Student: What chemical problem does bacterial ribosomal protein bS20 pose for a binder?

Tutor: Its helices mix small hydrophobic patches with many arginines and lysines, so a binder must pack closely amid positive charge. All structures here are computed, and each mutation's effect is read from a model's rating of the interface, not measured.

Student: The target is: MAKSKSAIKRHKQSLKRRTRNRHVRSSVRSAIKEVRSALENRNTEEAGKVLSKAASVISRAGSKGVVHRKTVARKVARLSRAVHKAAPGSA

The starting nanobody, numbered sequentially like the target, is: QVQLVESGGGLVQAGGSLRLSCAASGFTPSIITMYWYRQAPGKEREWVAAIRRRSGETRYADSVKGRFTISRDNAKNTVYLQMNSLKPEDTAVYYCNVLRIDEDFDHDEYWGQGTQVTVSA

Here is the predicted structure of the unmutated complex.
Amino acid sequence: MAKSKSAIKRHKQSLKRRTRNRHVRSSVRSAIKEVRSALENRNTEEAGKVLSKAASVISRAGSKGVVHRKTVARKVARLSRAVHKAAPGSA
Amino acid sequence: QVQLVESGGGLVQAGGSLRLSCAASGFTPSIITMYWYRQAPGKEREWVAAIRRRSGETRYADSVKGRFTISRDNAKNTVYLQMNSLKPEDTAVYYCNVLRIDEDFDHDEYWGQGTQVTVSA
């Protein structure tokens, strides 16, 4: 028995969503790695620029529904604090 | 999870010395920087010193420069604070803390119980 057209459509949309979500999650992880790399290389000025980029990537993941709004806020706040702690003028 | 255990505090006369230790366990390879902070009664917690795990680069608050030395032993995941020429104003609970980032980064603020340093006149 062939599946209904509705069932086939829902299956294709589910696969597309899963693939998009994996790419979005990978982008978030990569953005966080870039912040870590900037801090490890003692490039605190570049870390501020990379933080802004990471905040954008994480926020877009929230807009796409891949990362919950509260998780977006938490990750951005924690990354910002980490960059602040590494800044020469603060500590 | 990270666990931080401070030790080495005590009572000492002004002009004396103490050496603090902080052992870090858990996800220690992702640690970028290790810190000492202190909190005197009725005051805000303040930064004292920092050391970068990989490079060993150090930074100090102005109030302790020349008197305190931070060091680390990466094999033991331990940071030390050598405190010389102690003054009554150095009296505080001393805390260590870490800067940690990884890919699934859910960084939190772990503050252990701290170790009390009391410097008598």

What about Y35D/R59W? Binder Tyr35 rests on target Lys85, and Arg59 grazes target Pro88.

Tutor: It underperforms badly in silico, with no reliable pose. Losing the ring or adding bulk could be responsible.

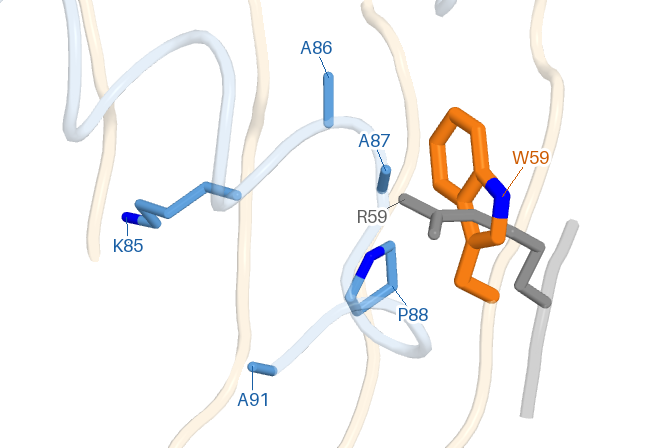
R59W near target Lys85 to Pro88, with the old side chain gray, the new orange and target residues blue. The close-ups each come from a single predicted structure, whose polar contacts are dashed; the text follows the consensus of the predictions, so the two can differ.

Student: And I32D/R54E? Binder Ile32 lies against target Arg36, Leu39 and Glu40, and Arg54 pairs with that glutamate.

Tutor: The modelled interface deteriorates, and the pose becomes uncertain. Both new acids would probably repel Glu40.

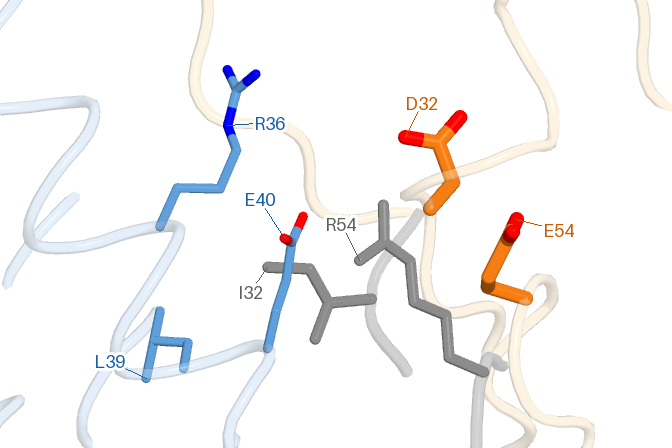
I32D/R54E beside target Arg36, Leu39 and Glu40.

Student: In S30D/L99G, Ser30 brushes target Arg36 and Leu99 covers target Ala82.

Tutor: Predicted binding is far weaker, without a dependable pose. Glycine may leave a gap and loosen CDR3, though the mutations aren't separated.

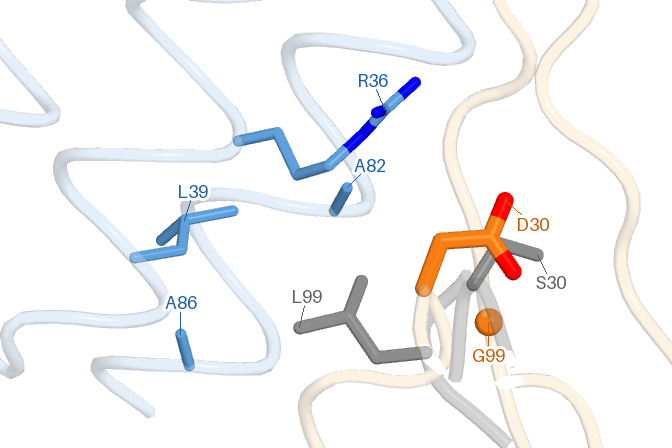
S30D/L99G with target Arg36, Leu39, Ala82 and Ala86.

Student: T33Y/F105L? Thr33 has no steady partner, while Phe105 meets target Ile32, Arg78 and Leu79.

Tutor: This mutant outperforms the start in silico and becomes the current lead. Tyr33 reaches target Ala86, while Leu105 sits against target Ile32, Lys75 and Leu79 and hydrogen-bonds to Arg78 through its backbone. Added packing or better fit may explain it.

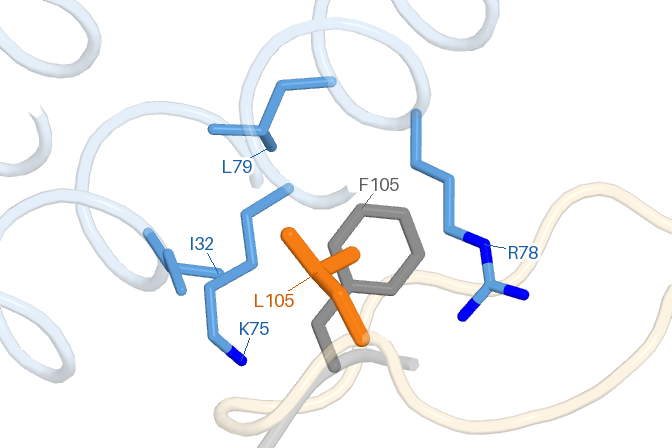
F105L among target Ile32, Lys75, Arg78 and Leu79.

Student: I32V/L105F alters that leucine and shortens binder Ile32, still on target Arg36, Leu39 and Glu40.

Tutor: It is far inferior by the score, and no pose is convincing. Phenylalanine had a pose in the starting design, which casts some suspicion on valine's shorter reach.

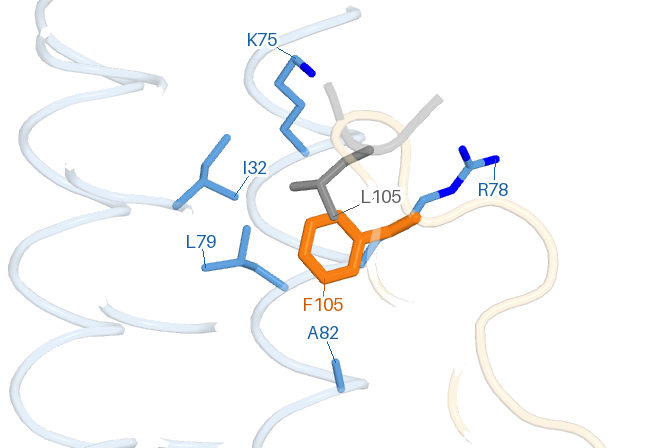
L105F near target Ile32, Lys75, Arg78 and Leu79.

Student: P29S/R52N/L99D? Pro29 now has no stable contact, Arg52 hydrogen-bonds to target Glu40's backbone, and Leu99 covers target Ala82 and Ala86.

Tutor: The modelled interface improves, making this the current lead. Asp99 forms salt bridges with target Arg81 and Lys85, Asn52 bonds to target Leu39's backbone, and Ser29 skims target Arg36. Charge pairing is a plausible cause, but no single mutation can take the credit.

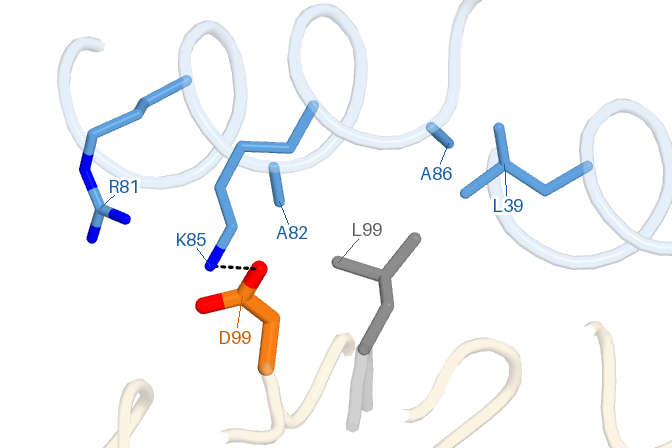
L99D with target Arg81, Ala82, Lys85 and Ala86.

Student: What of I101V/D104N? Ile101 contacts target Arg36 and Ala82, and Asp104 has no lasting partner.

Tutor: It is predicted to bind more weakly. Val101 keeps a backbone bond to Arg36 but trades Ala82 for target Val35 and Leu39, while Asn104's backbone bonds to target Lys75. Altered packing or the lost negative charge may be the cost.

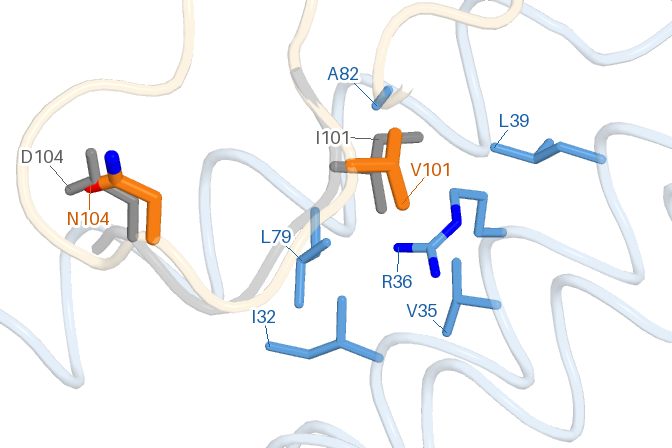
I101V/D104N near target Val35, Arg36, Leu39 and Ala82.

Student: Y33T/L105F restores two starting residues. Tyr33 sits on target Ala86, and Leu105 now on target Val67 and Lys75.

Tutor: The modelled interface deteriorates sharply. Thr33 makes no steady contact, Phe105 hardly reaches Lys75, and binder Tyr35 and Arg59 each lose a bond to the target's backbone. Tyrosine at 33 may help seat those neighbors.

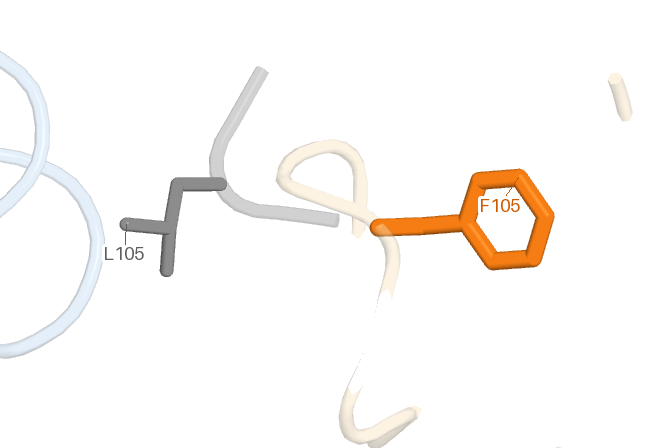
L105F, with the old binder laid onto the new pose and no target residue close enough to draw.

Student: E57G/D99K/D108Q? Glu57 pairs with target Arg42, Asp99 with target Arg81 and Lys85, and Asp108 with target Arg78.

Tutor: That underperforms in silico. The binder adopts a different pose, with Gly57 and Gln108 disengaged and Lys99 beside the like-charged Arg42. Removing acids from a basic surface probably explains it.

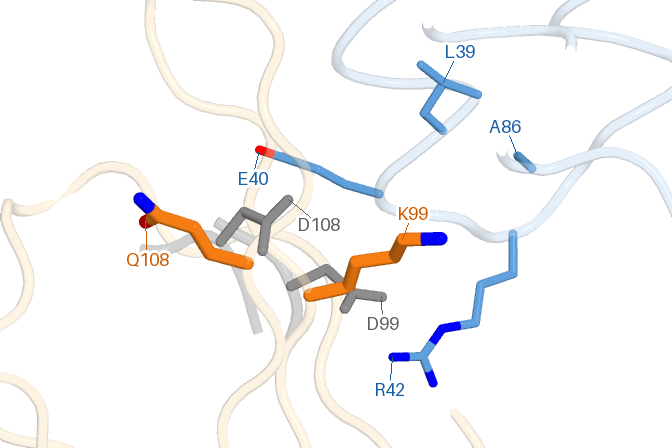
D99K/D108Q near target Leu39, Glu40 and Arg42, with the old binder laid onto the new pose.

Student: S30G/Y35G/D106S? Ser30 and Asp106 just graze target Arg36 and Lys75 respectively. Tyr35 leans on target Lys85 and bonds to Ala86's backbone.

Tutor: It is much inferior by the score, with no trustworthy pose. Tyr35 has the most contact to lose, making it the likeliest cause.

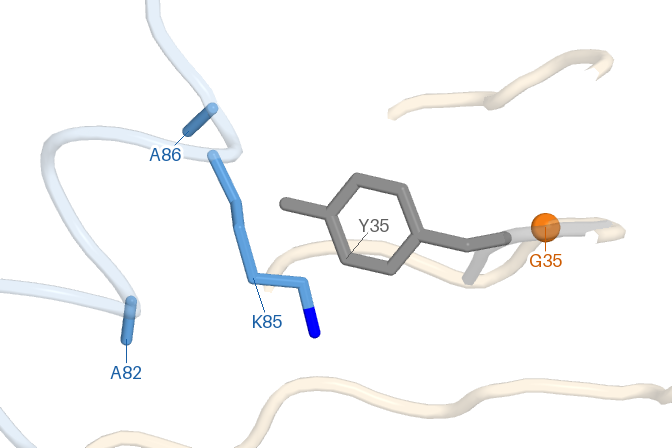
Y35G laid onto the earlier pose, by target Ala82, Lys85 and Ala86.

Student: Y35F/L105V/E109D changes that tyrosine, the leucine on target Val67 and Lys75, and Glu109, which bridges target Arg81 and Lys85.

Tutor: Expected binding is far weaker, and the model settles on no pose. Each swap is conservative, but together they remove a hydroxyl and shorten two side chains, so exact reach may matter.

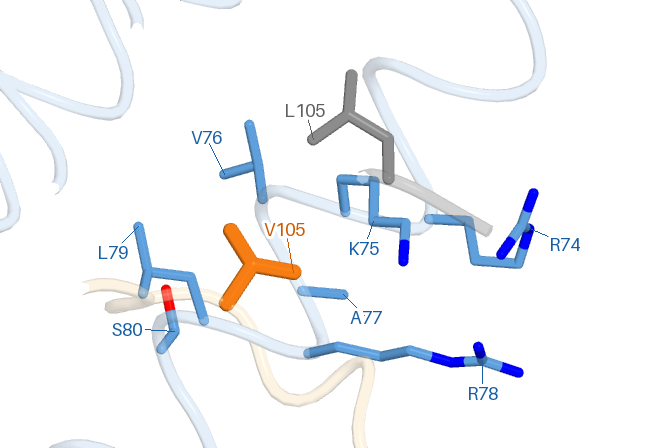
L105V laid onto the earlier pose, near target Lys75, Arg78 and Leu79.

Student: And S30R/E109G, at that same glutamate and the serine skimming target Arg36?

Tutor: It underperforms heavily in silico, leaving the pose unresolved. It removes the acid serving target Arg81 and Lys85 and adds positive charge near Arg36, and either could hurt.

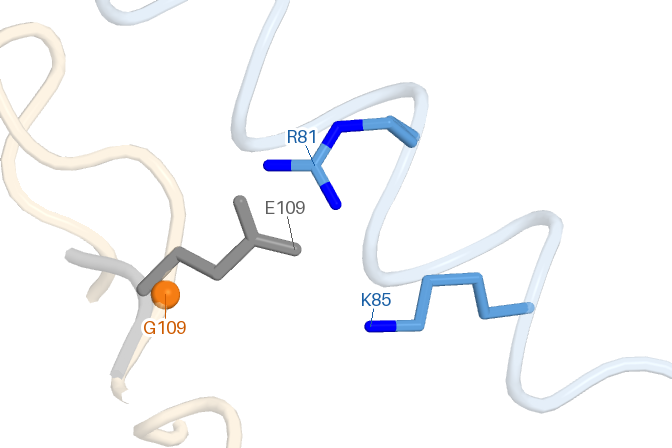
E109G laid onto the earlier pose, beside target Arg81 and Lys85.

Student: S30G/R54K changes that serine and Arg54, which forms a salt bridge with target Glu40.

Tutor: This one is inferior by the score. Gly30 still brushes target Arg36, but Lys54 only grazes target Glu40 and Asn41. Arginine's longer, broader head may pair better here.

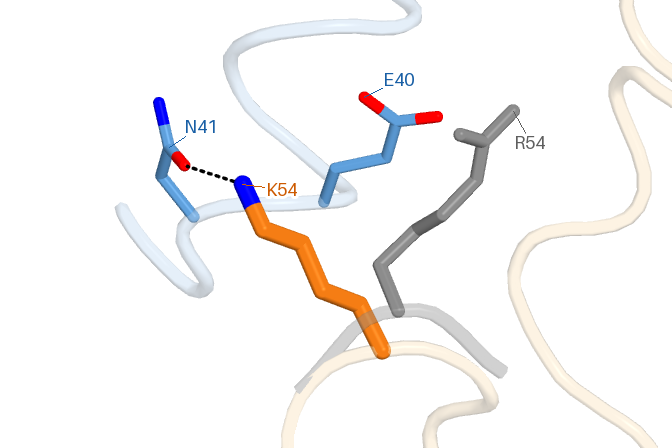
R54K beside target Glu40 and Asn41.

Student: Y33F/I101T/L105I? Tyr33 touches target Ala86, Ile101 target Arg36 and Ala82, and Leu105 target Val67 and Lys75.

Tutor: The modelled interface deteriorates greatly, and no credible pose remains. A lost hydroxyl, a more polar residue 101 or altered branching at 105 could each disturb packing.

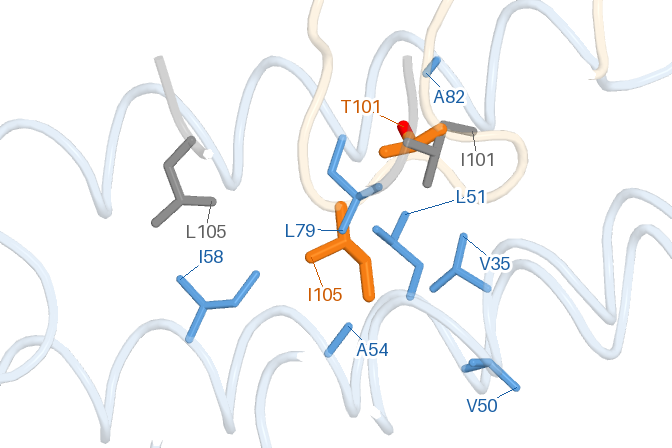
I101T/L105I laid onto the earlier pose, near target Val35, Ile58, Leu79 and Ala82.

Student: In N97W/E103Q, Asn97 hydrogen-bonds to target Lys85, and Glu103 lies along target Arg29.

Tutor: The mutant is predicted to bind more weakly. The pose shifts: Trp97 lands on target Arg78, Gln103 scarcely meets Arg29, and binder Ile32 leaves target Leu39 and Glu40. Tryptophan may be too bulky for the earlier arrangement.

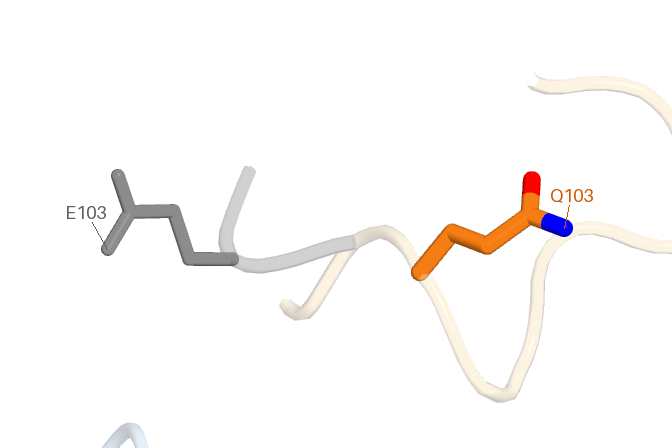
E103Q, with the old binder laid onto the new pose and no target residue within drawing range.

Student: L105F/D108E? Leu105 is on target Val67 and Lys75, and Asp108 pairs with target Arg78.

Tutor: It is about level by the score, so the current lead stays. Phe105 and Glu108 only brush Lys75 and Arg78, so the contacts don't explain the tie. It does suggest that the earlier losses with L105F owed more to I32V and Y33T.

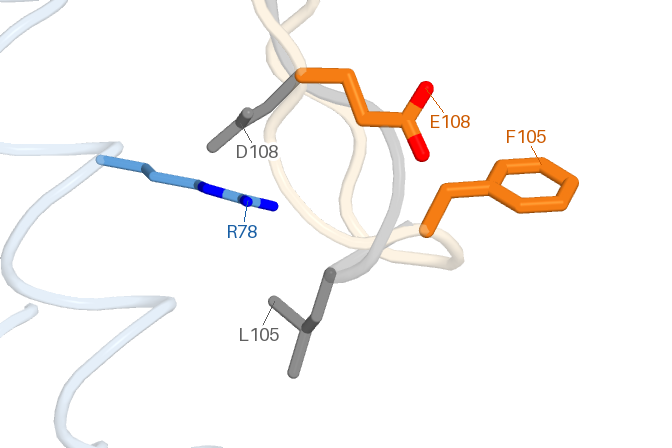
L105F/D108E near target Arg78, with the old binder laid onto the new pose.

Student: R59L/D102W? Arg59 sits near target Arg42, rests on Pro88 and bonds to the backbone from Lys85 to Ala87. Asp102 skims target Ile32 and Arg36.

Tutor: Predicted binding is much weaker, with no secure pose. Leucine's side chain cannot make those hydrogen bonds, and tryptophan may crowd the helix.

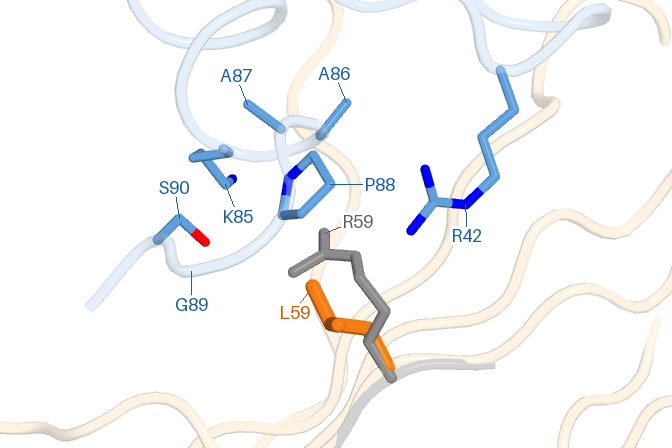
R59L laid onto the earlier pose, near target Arg42 and Lys85 to Pro88.

Student: S30G/R100D? Ser30 grazes target Arg36, and Arg100 has no steady partner.

Tutor: It outperforms the current lead in silico and replaces it. Gly30 still grazes Arg36 and Asp100 has no steady contact, though binder Asp106 gains a salt bridge with target Lys75. Direct contacts at the mutated positions explain little, but a more negative CDR3 may suit this basic target.

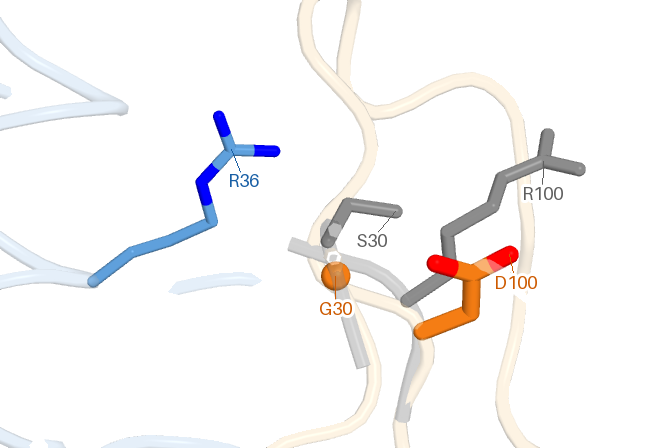
S30G/R100D with target Arg36.

Student: Which design is best overall?

Tutor: That last one, which combines P29S/S30G/T33Y/R52N/L99D/R100D/F105L. It is far superior to the start by the score, although its predicted interface is only moderately confident: QVQLVESGGGLVQAGGSLRLSCAASGFTSGIIYMYWYRQAPGKEREWVAAINRRSGETRYADSVKGRFTISRDNAKNTVYLQMNSLKPEDTAVYYCNVDDIDEDLDHDEYWGQGTQVTVSA

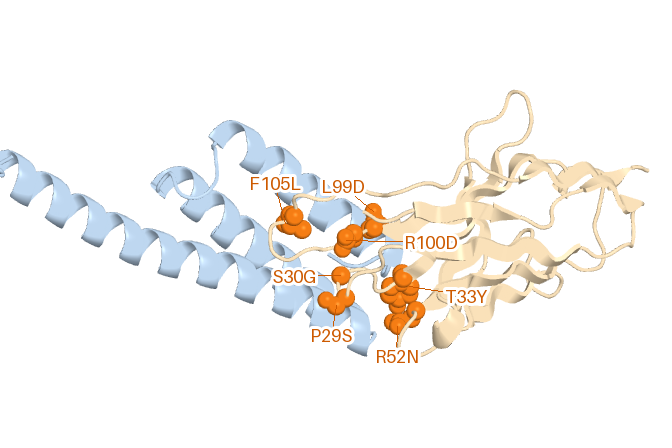
The final complex, with the target pale blue, the binder pale orange and side chains that differ from the start as orange spheres.

Student: What does this target want from a binder?

Tutor: The predictions favor an acidic CDR3, with binder Asp99 and Glu109 facing target Arg81 and Lys85, and further acids near target Arg29 and Lys75. Charge should match locally, as binder Glu57 does with target Arg42 and binder Arg54 with target Glu40.

For packing, they favor isoleucines at binder 32 and 101 around target Arg36, tyrosines at 33 and 35 by target Lys85 and Ala86, and leucine at 105, where phenylalanine can be tolerated. Binder Asn52, Arg59 and Asn97 supply hydrogen bonds.

They disfavor stripping those acids, placing acids against target Glu40, trimming the packing residues and adding tryptophan at binder 59, 97 or 102. Since every mutant combines mutations, each single-position preference remains an inference.